Scientist: The target is a DUF4879 domain-containing protein from Campylobacterales, or possibly one domain of it: MANFDKALEAMKKAYEANKNNNKAMKAPAPAVYYVAVLGVVSEQGGREELAENQTATNNDHGGNPFVVHTLVLGYGGGSNDRAKFAGNEAVQLSSEGMDYTGDNIIDGWYDIWDISKPANSSGTFEFTSRSINAPGNSMSTSIQIR

The starting design is a 69-residue minibinder: MKFSEFEIRFLHYYFKHIIEPYEMGLGVTEKDVRETFDYLTKKMNEKEKELFYELLEKDGYGDILKKLL

Where does it sit?

Colleague: Across a target helix bearing F4, L8 and K12, neighboring strands, and a loop around Y100. The structures and binding outcomes here are all predicted rather than measured.

Scientist: Step 1 makes the binder mutations L11->F, E20->D and L26->Y. L11 touches target F4, E20 lies near the like-charged E96, and L26 touches V67. What happens?

Colleague: Predicted binding is essentially unchanged. F11 adds target L8 and Y26 adds P65 and L93, while D20 keeps a negative charge beside E96. The starting design remains the parent sequence, which only an improvement replaces.

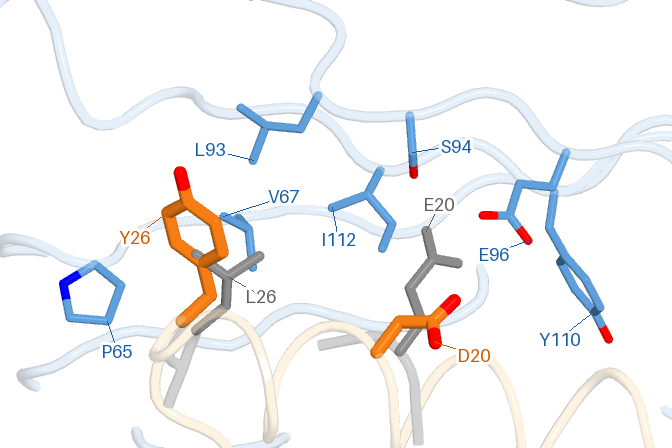
L26->Y and E20->D near target P65, V67, L93 and E96, with old side chains gray, new ones orange and target residues blue. In every panel, a dashed line is a polar contact in that particular model; the text counts only contacts that most of the models share.

Scientist: Step 2 tries Y13->M, P21->D and L26->Q. Y13 lies along target M98 to Y100, hydrogen-bonding to D99's backbone; P21 touches H69, and L26 touches V67.

Colleague: The predicted effect is neutral. M13 meets target E96, M98 and Y110, D21 hydrogen-bonds to H69, and Q26 shifts to P65. Gains may offset losses.

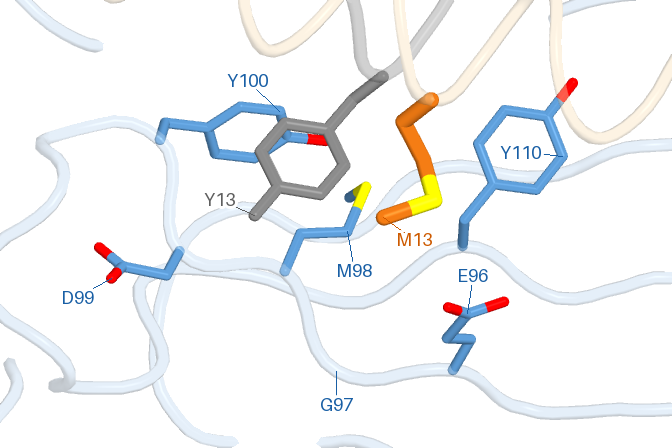
Y13->M near target E96, M98, D99 and Y110.

Scientist: Step 3 is H17->T, in the first helix, where histidine rests against target Y110.

Colleague: Predicted binding stays about level. Threonine still reaches Y110, suggesting that this contact needs no ring.

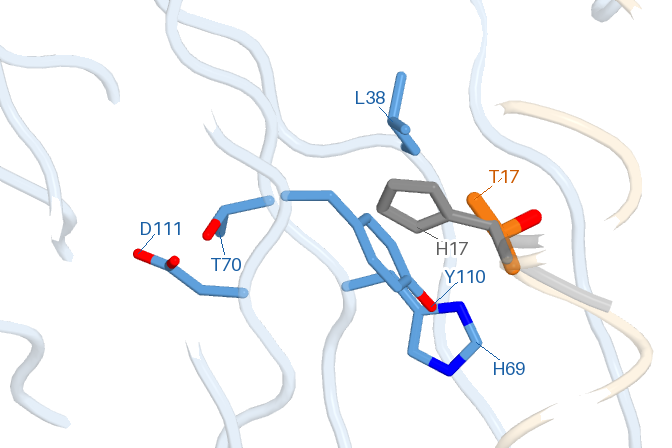
H17->T near target H69 and Y110.

Scientist: Step 4 pairs E7->M with Y14->F. E7 forms a salt bridge with target K12; Y14 touches F4 and hydrogen-bonds to E49.

Colleague: This is predicted to bind far worse, with no reliable placement on the target. Neither replacement can keep its polar interaction. Losing the salt bridge is a plausible cause, though the mutations aren't separated.

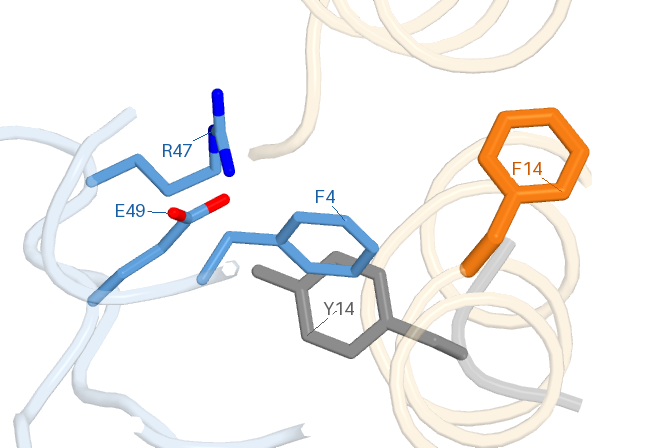
Y14->F overlaid on the parent's pose, near target F4, R47 and E49.

Scientist: Step 5 combines Y13->W, I18->Y and Y39->E. Y13 contacts target M98 to Y100, and I18 touches R47. Y39, in the second helix, covers M1 and F4 and hydrogen-bonds to D5.

Colleague: Predicted binding is reduced, and the pose is uncertain. E39 might repel target D5, or the larger rings might crowd the interface.

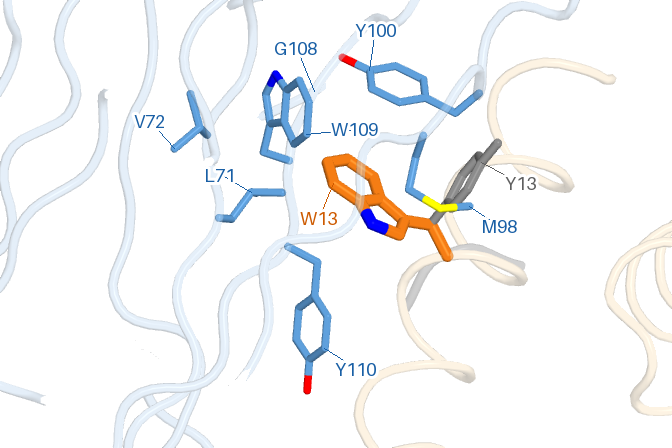
Y13->W near target M98, Y100 and Y110.

Scientist: What about step 6, with R9->K, L26->F and K43->R? R9 lies against the target's Y100 to G102 loop, L26 touches V67, and K43 pairs with D5.

Colleague: The predicted effect is negative, and no dependable pose emerges. Every charge is preserved, so shape or hydrogen-bonding geometry probably matters somewhere among these positions.

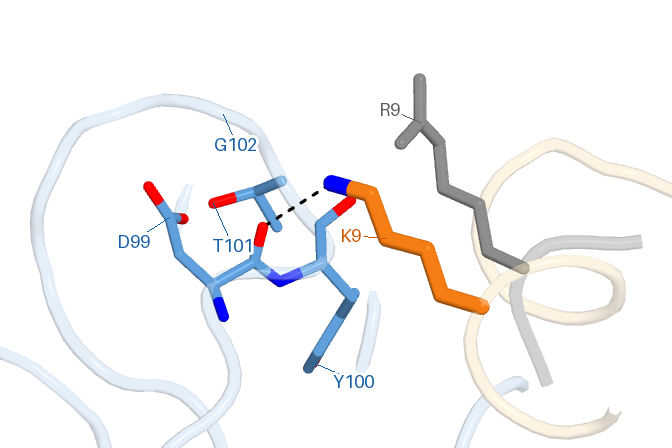
R9->K near target Y100, T101 and G102.

Scientist: Step 7 uses R9->I and L26->I, at those same contacts with the target loop and V67.

Colleague: It is predicted to bind worse, with contacts too uncertain to read. Both steps remove arginine, hinting that it suits the loop, but both also alter L26.

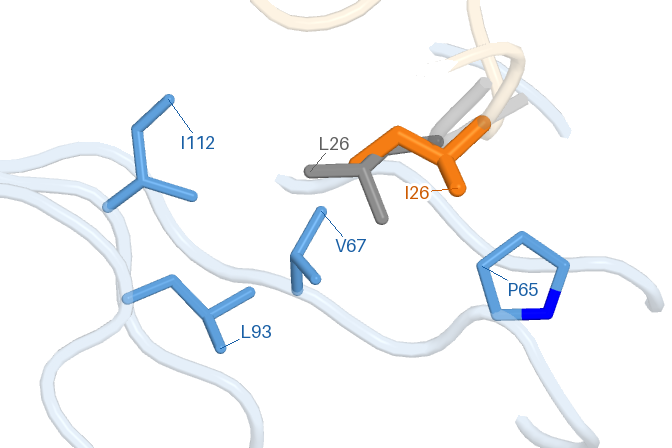
L26->I overlaid on the parent's pose, near target P65, V67 and L93.

Scientist: Step 8 is F10->D. This first-helix ring sits among target L8, M11, L73 and Y100.

Colleague: Predicted binding is sharply reduced, and the binder has no convincing placement. Aspartate likely removes hydrophobic packing while putting a charge in greasy surroundings, where shedding water is costly.

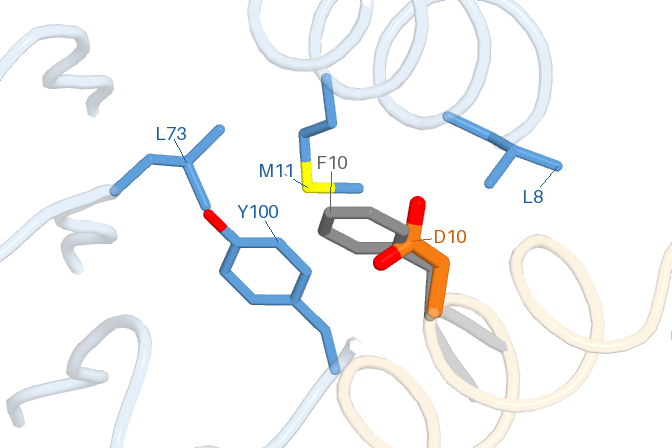
F10->D overlaid on the parent's pose, among target L8, M11, L73 and Y100.

Scientist: Step 9 makes F3->Y in the binder's opening loop, which only grazes target L8.

Colleague: There is little change in predicted binding. Y3 makes no lasting contact, consistent with a peripheral position.

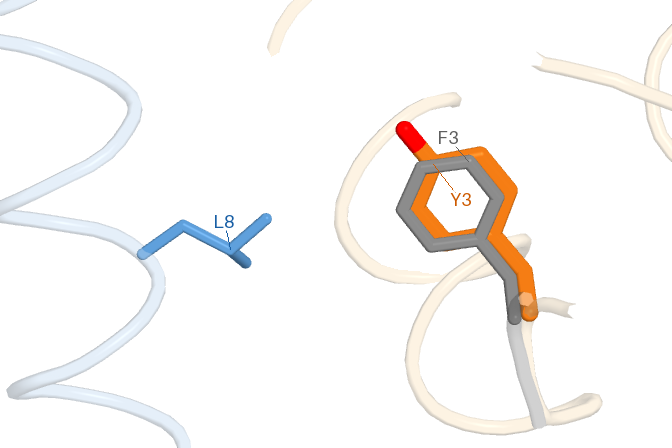
F3->Y near target L8.

Scientist: Step 10 brings F6->I and Y14->I. F6 touches target K12, Y15 and Y100; Y14 meets F4 and E49.

Colleague: The predicted effect is roughly neutral. I6 trades target K12 for M11 and T101. I14 keeps F4 without the E49 hydrogen bond, so that bond looks dispensable.

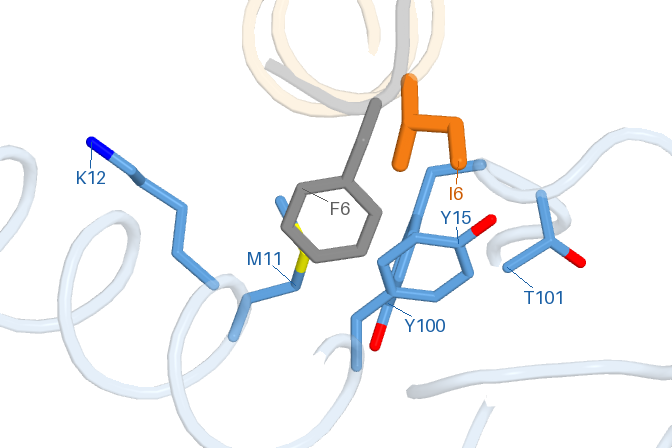
F6->I near target M11, Y15, Y100 and T101.

Scientist: Step 11 tries E7->L, L11->N and Y39->M. E7 pairs with target K12, L11 touches F4, and Y39 contacts M1, F4 and D5.

Colleague: This variant is predicted to bind worse, and its pose is unresolved. Losing E7's charge is again suspect, although a polar residue beside target F4, or the missing tyrosine, could also contribute.

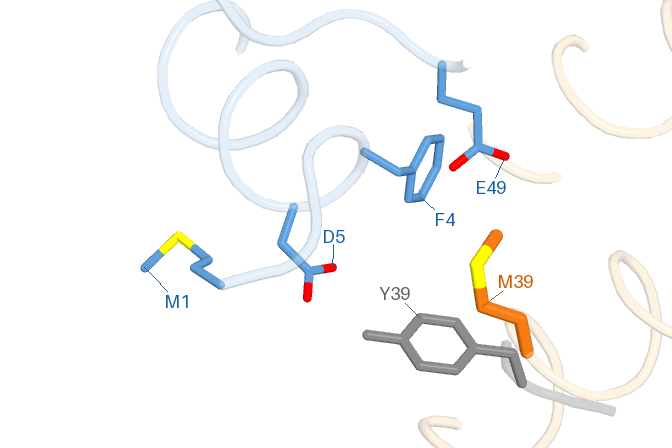
Y39->M near target M1, F4 and D5.

Scientist: Step 12 is Y14->Q alone, at the contact with target F4 and E49.

Colleague: Predicted binding is about the same. Q14 retains F4 and loses the hydrogen bond. That tolerance points toward E7->M as the likelier problem in step 4.

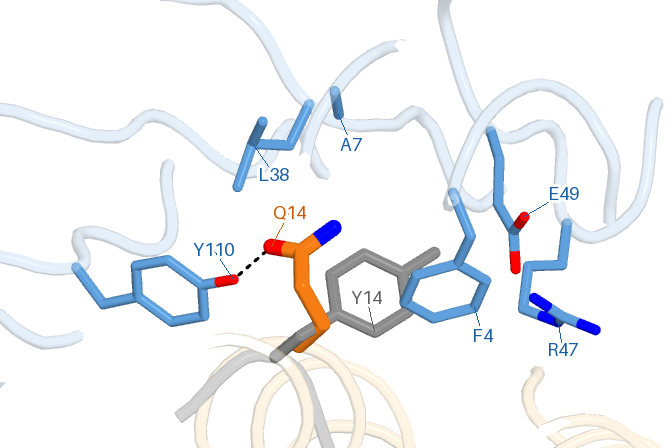
Y14->Q near target F4, R47 and E49.

Scientist: Step 13 pairs F6->L with K31->E. F6 meets target K12, Y15 and Y100, while second-helix K31 has no consistent contact.

Colleague: Predicted binding is improved, and both mutations enter the parent sequence. L6 touches target M11, Y15, Y100 and T101, while E31 stays off the interface. Leucine may fit well and favors helices more than isoleucine does, but I6 has the same partners in step 10, so contacts alone don't explain the gain. E31 may contribute too.

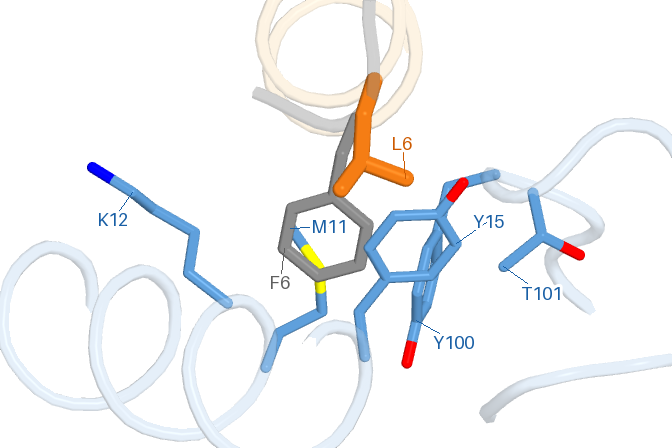
F6->L near target M11, Y15, Y100 and T101.

Scientist: Step 14 combines E20->R, T36->N and M44->F. E20 faces target E96, T36 brushes R47, and loop residue M44 has no regular target partner.

Colleague: The predicted effect is positive, so all three carry forward. R20 forms a salt bridge with target E96 and lies against Y110. N36 touches M1 and F4 and hydrogen-bonds to A2's backbone, while F44 makes no stable contact. Turning repulsion into attraction plausibly helps, as might the backbone bond, but neither is isolated.

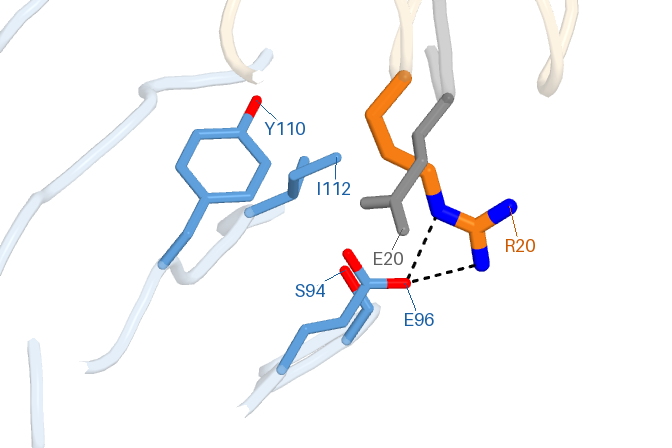
E20->R near target E96 and Y110.

Scientist: Step 15 is P21->M, where a first-helix proline touches target H69.

Colleague: It is predicted to bind far better and becomes the parent sequence. M21 still touches H69. Binder Y13 shifts from target L71 and V72 to hydrogen-bond with D99's backbone, and binder Y14 gains Y110. Proline cannot donate a helical hydrogen bond, so replacing it may help the whole helix settle.

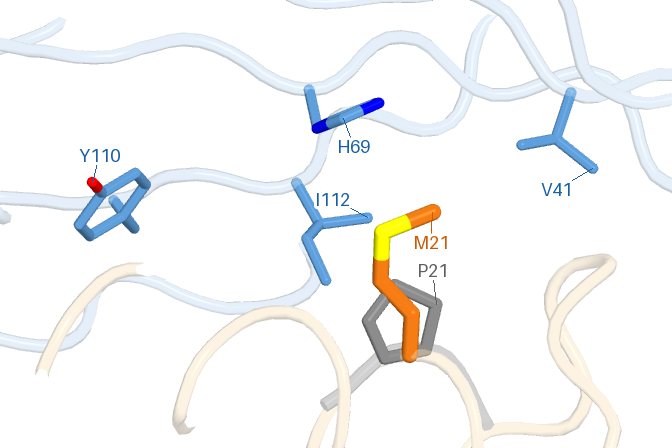
P21->M near target V41, H69, Y110 and I112.

Scientist: Step 16 makes F15->L, at a ring resting against target F4.

Colleague: Predicted binding hardly moves, so F15 stays. Leucine only skims F4, suggesting that this contact contributes little.

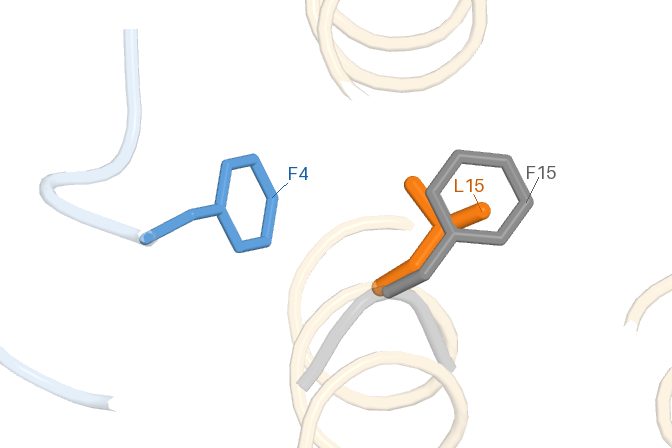
F15->L near target F4.

Scientist: Which design is best overall?

Colleague: The one from step 15, which is predicted to bind far better than the start and has a confidently modelled interface. It carries F6->L, E20->R, P21->M, K31->E, T36->N and M44->F: MKFSELEIRFLHYYFKHIIRMYEMGLGVTEEDVRENFDYLTKKFNEKEKELFYELLEKDGYGDILKKLL

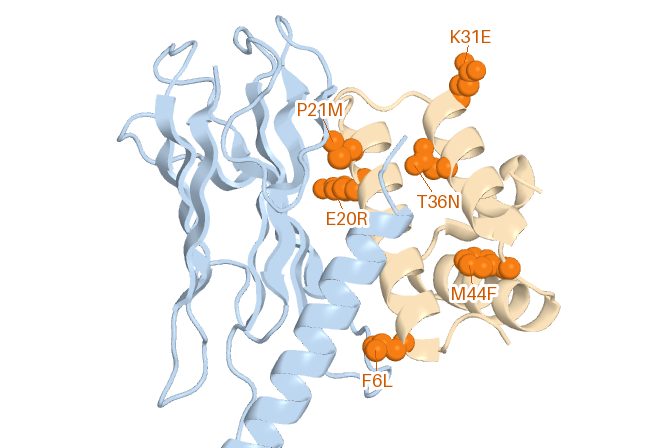
The final complex, with the target pale blue, the binder pale orange and side chains differing from the start as orange spheres.

Scientist: What does this target want from a binder?

Colleague: The predictions favor a hydrophobic residue like F10 against target L8, M11 and Y100, and methionine over proline at binder position 21, beside target H69. Single mutations support both.

Less directly, they favor complementary charges: binder E7 with target K12, R20 with E96, and K43 with D5. Grouped mutations also support binder L6 and R9 around target Y100, and binder N36 and Y39 against the target's amino terminus. Binder positions 3, 14, 15 and 17 appear more forgiving.

They argue against aspartate at position 10 and, more tentatively, against giving up E7 or R9. Extra contacts alone do not ensure better predicted binding.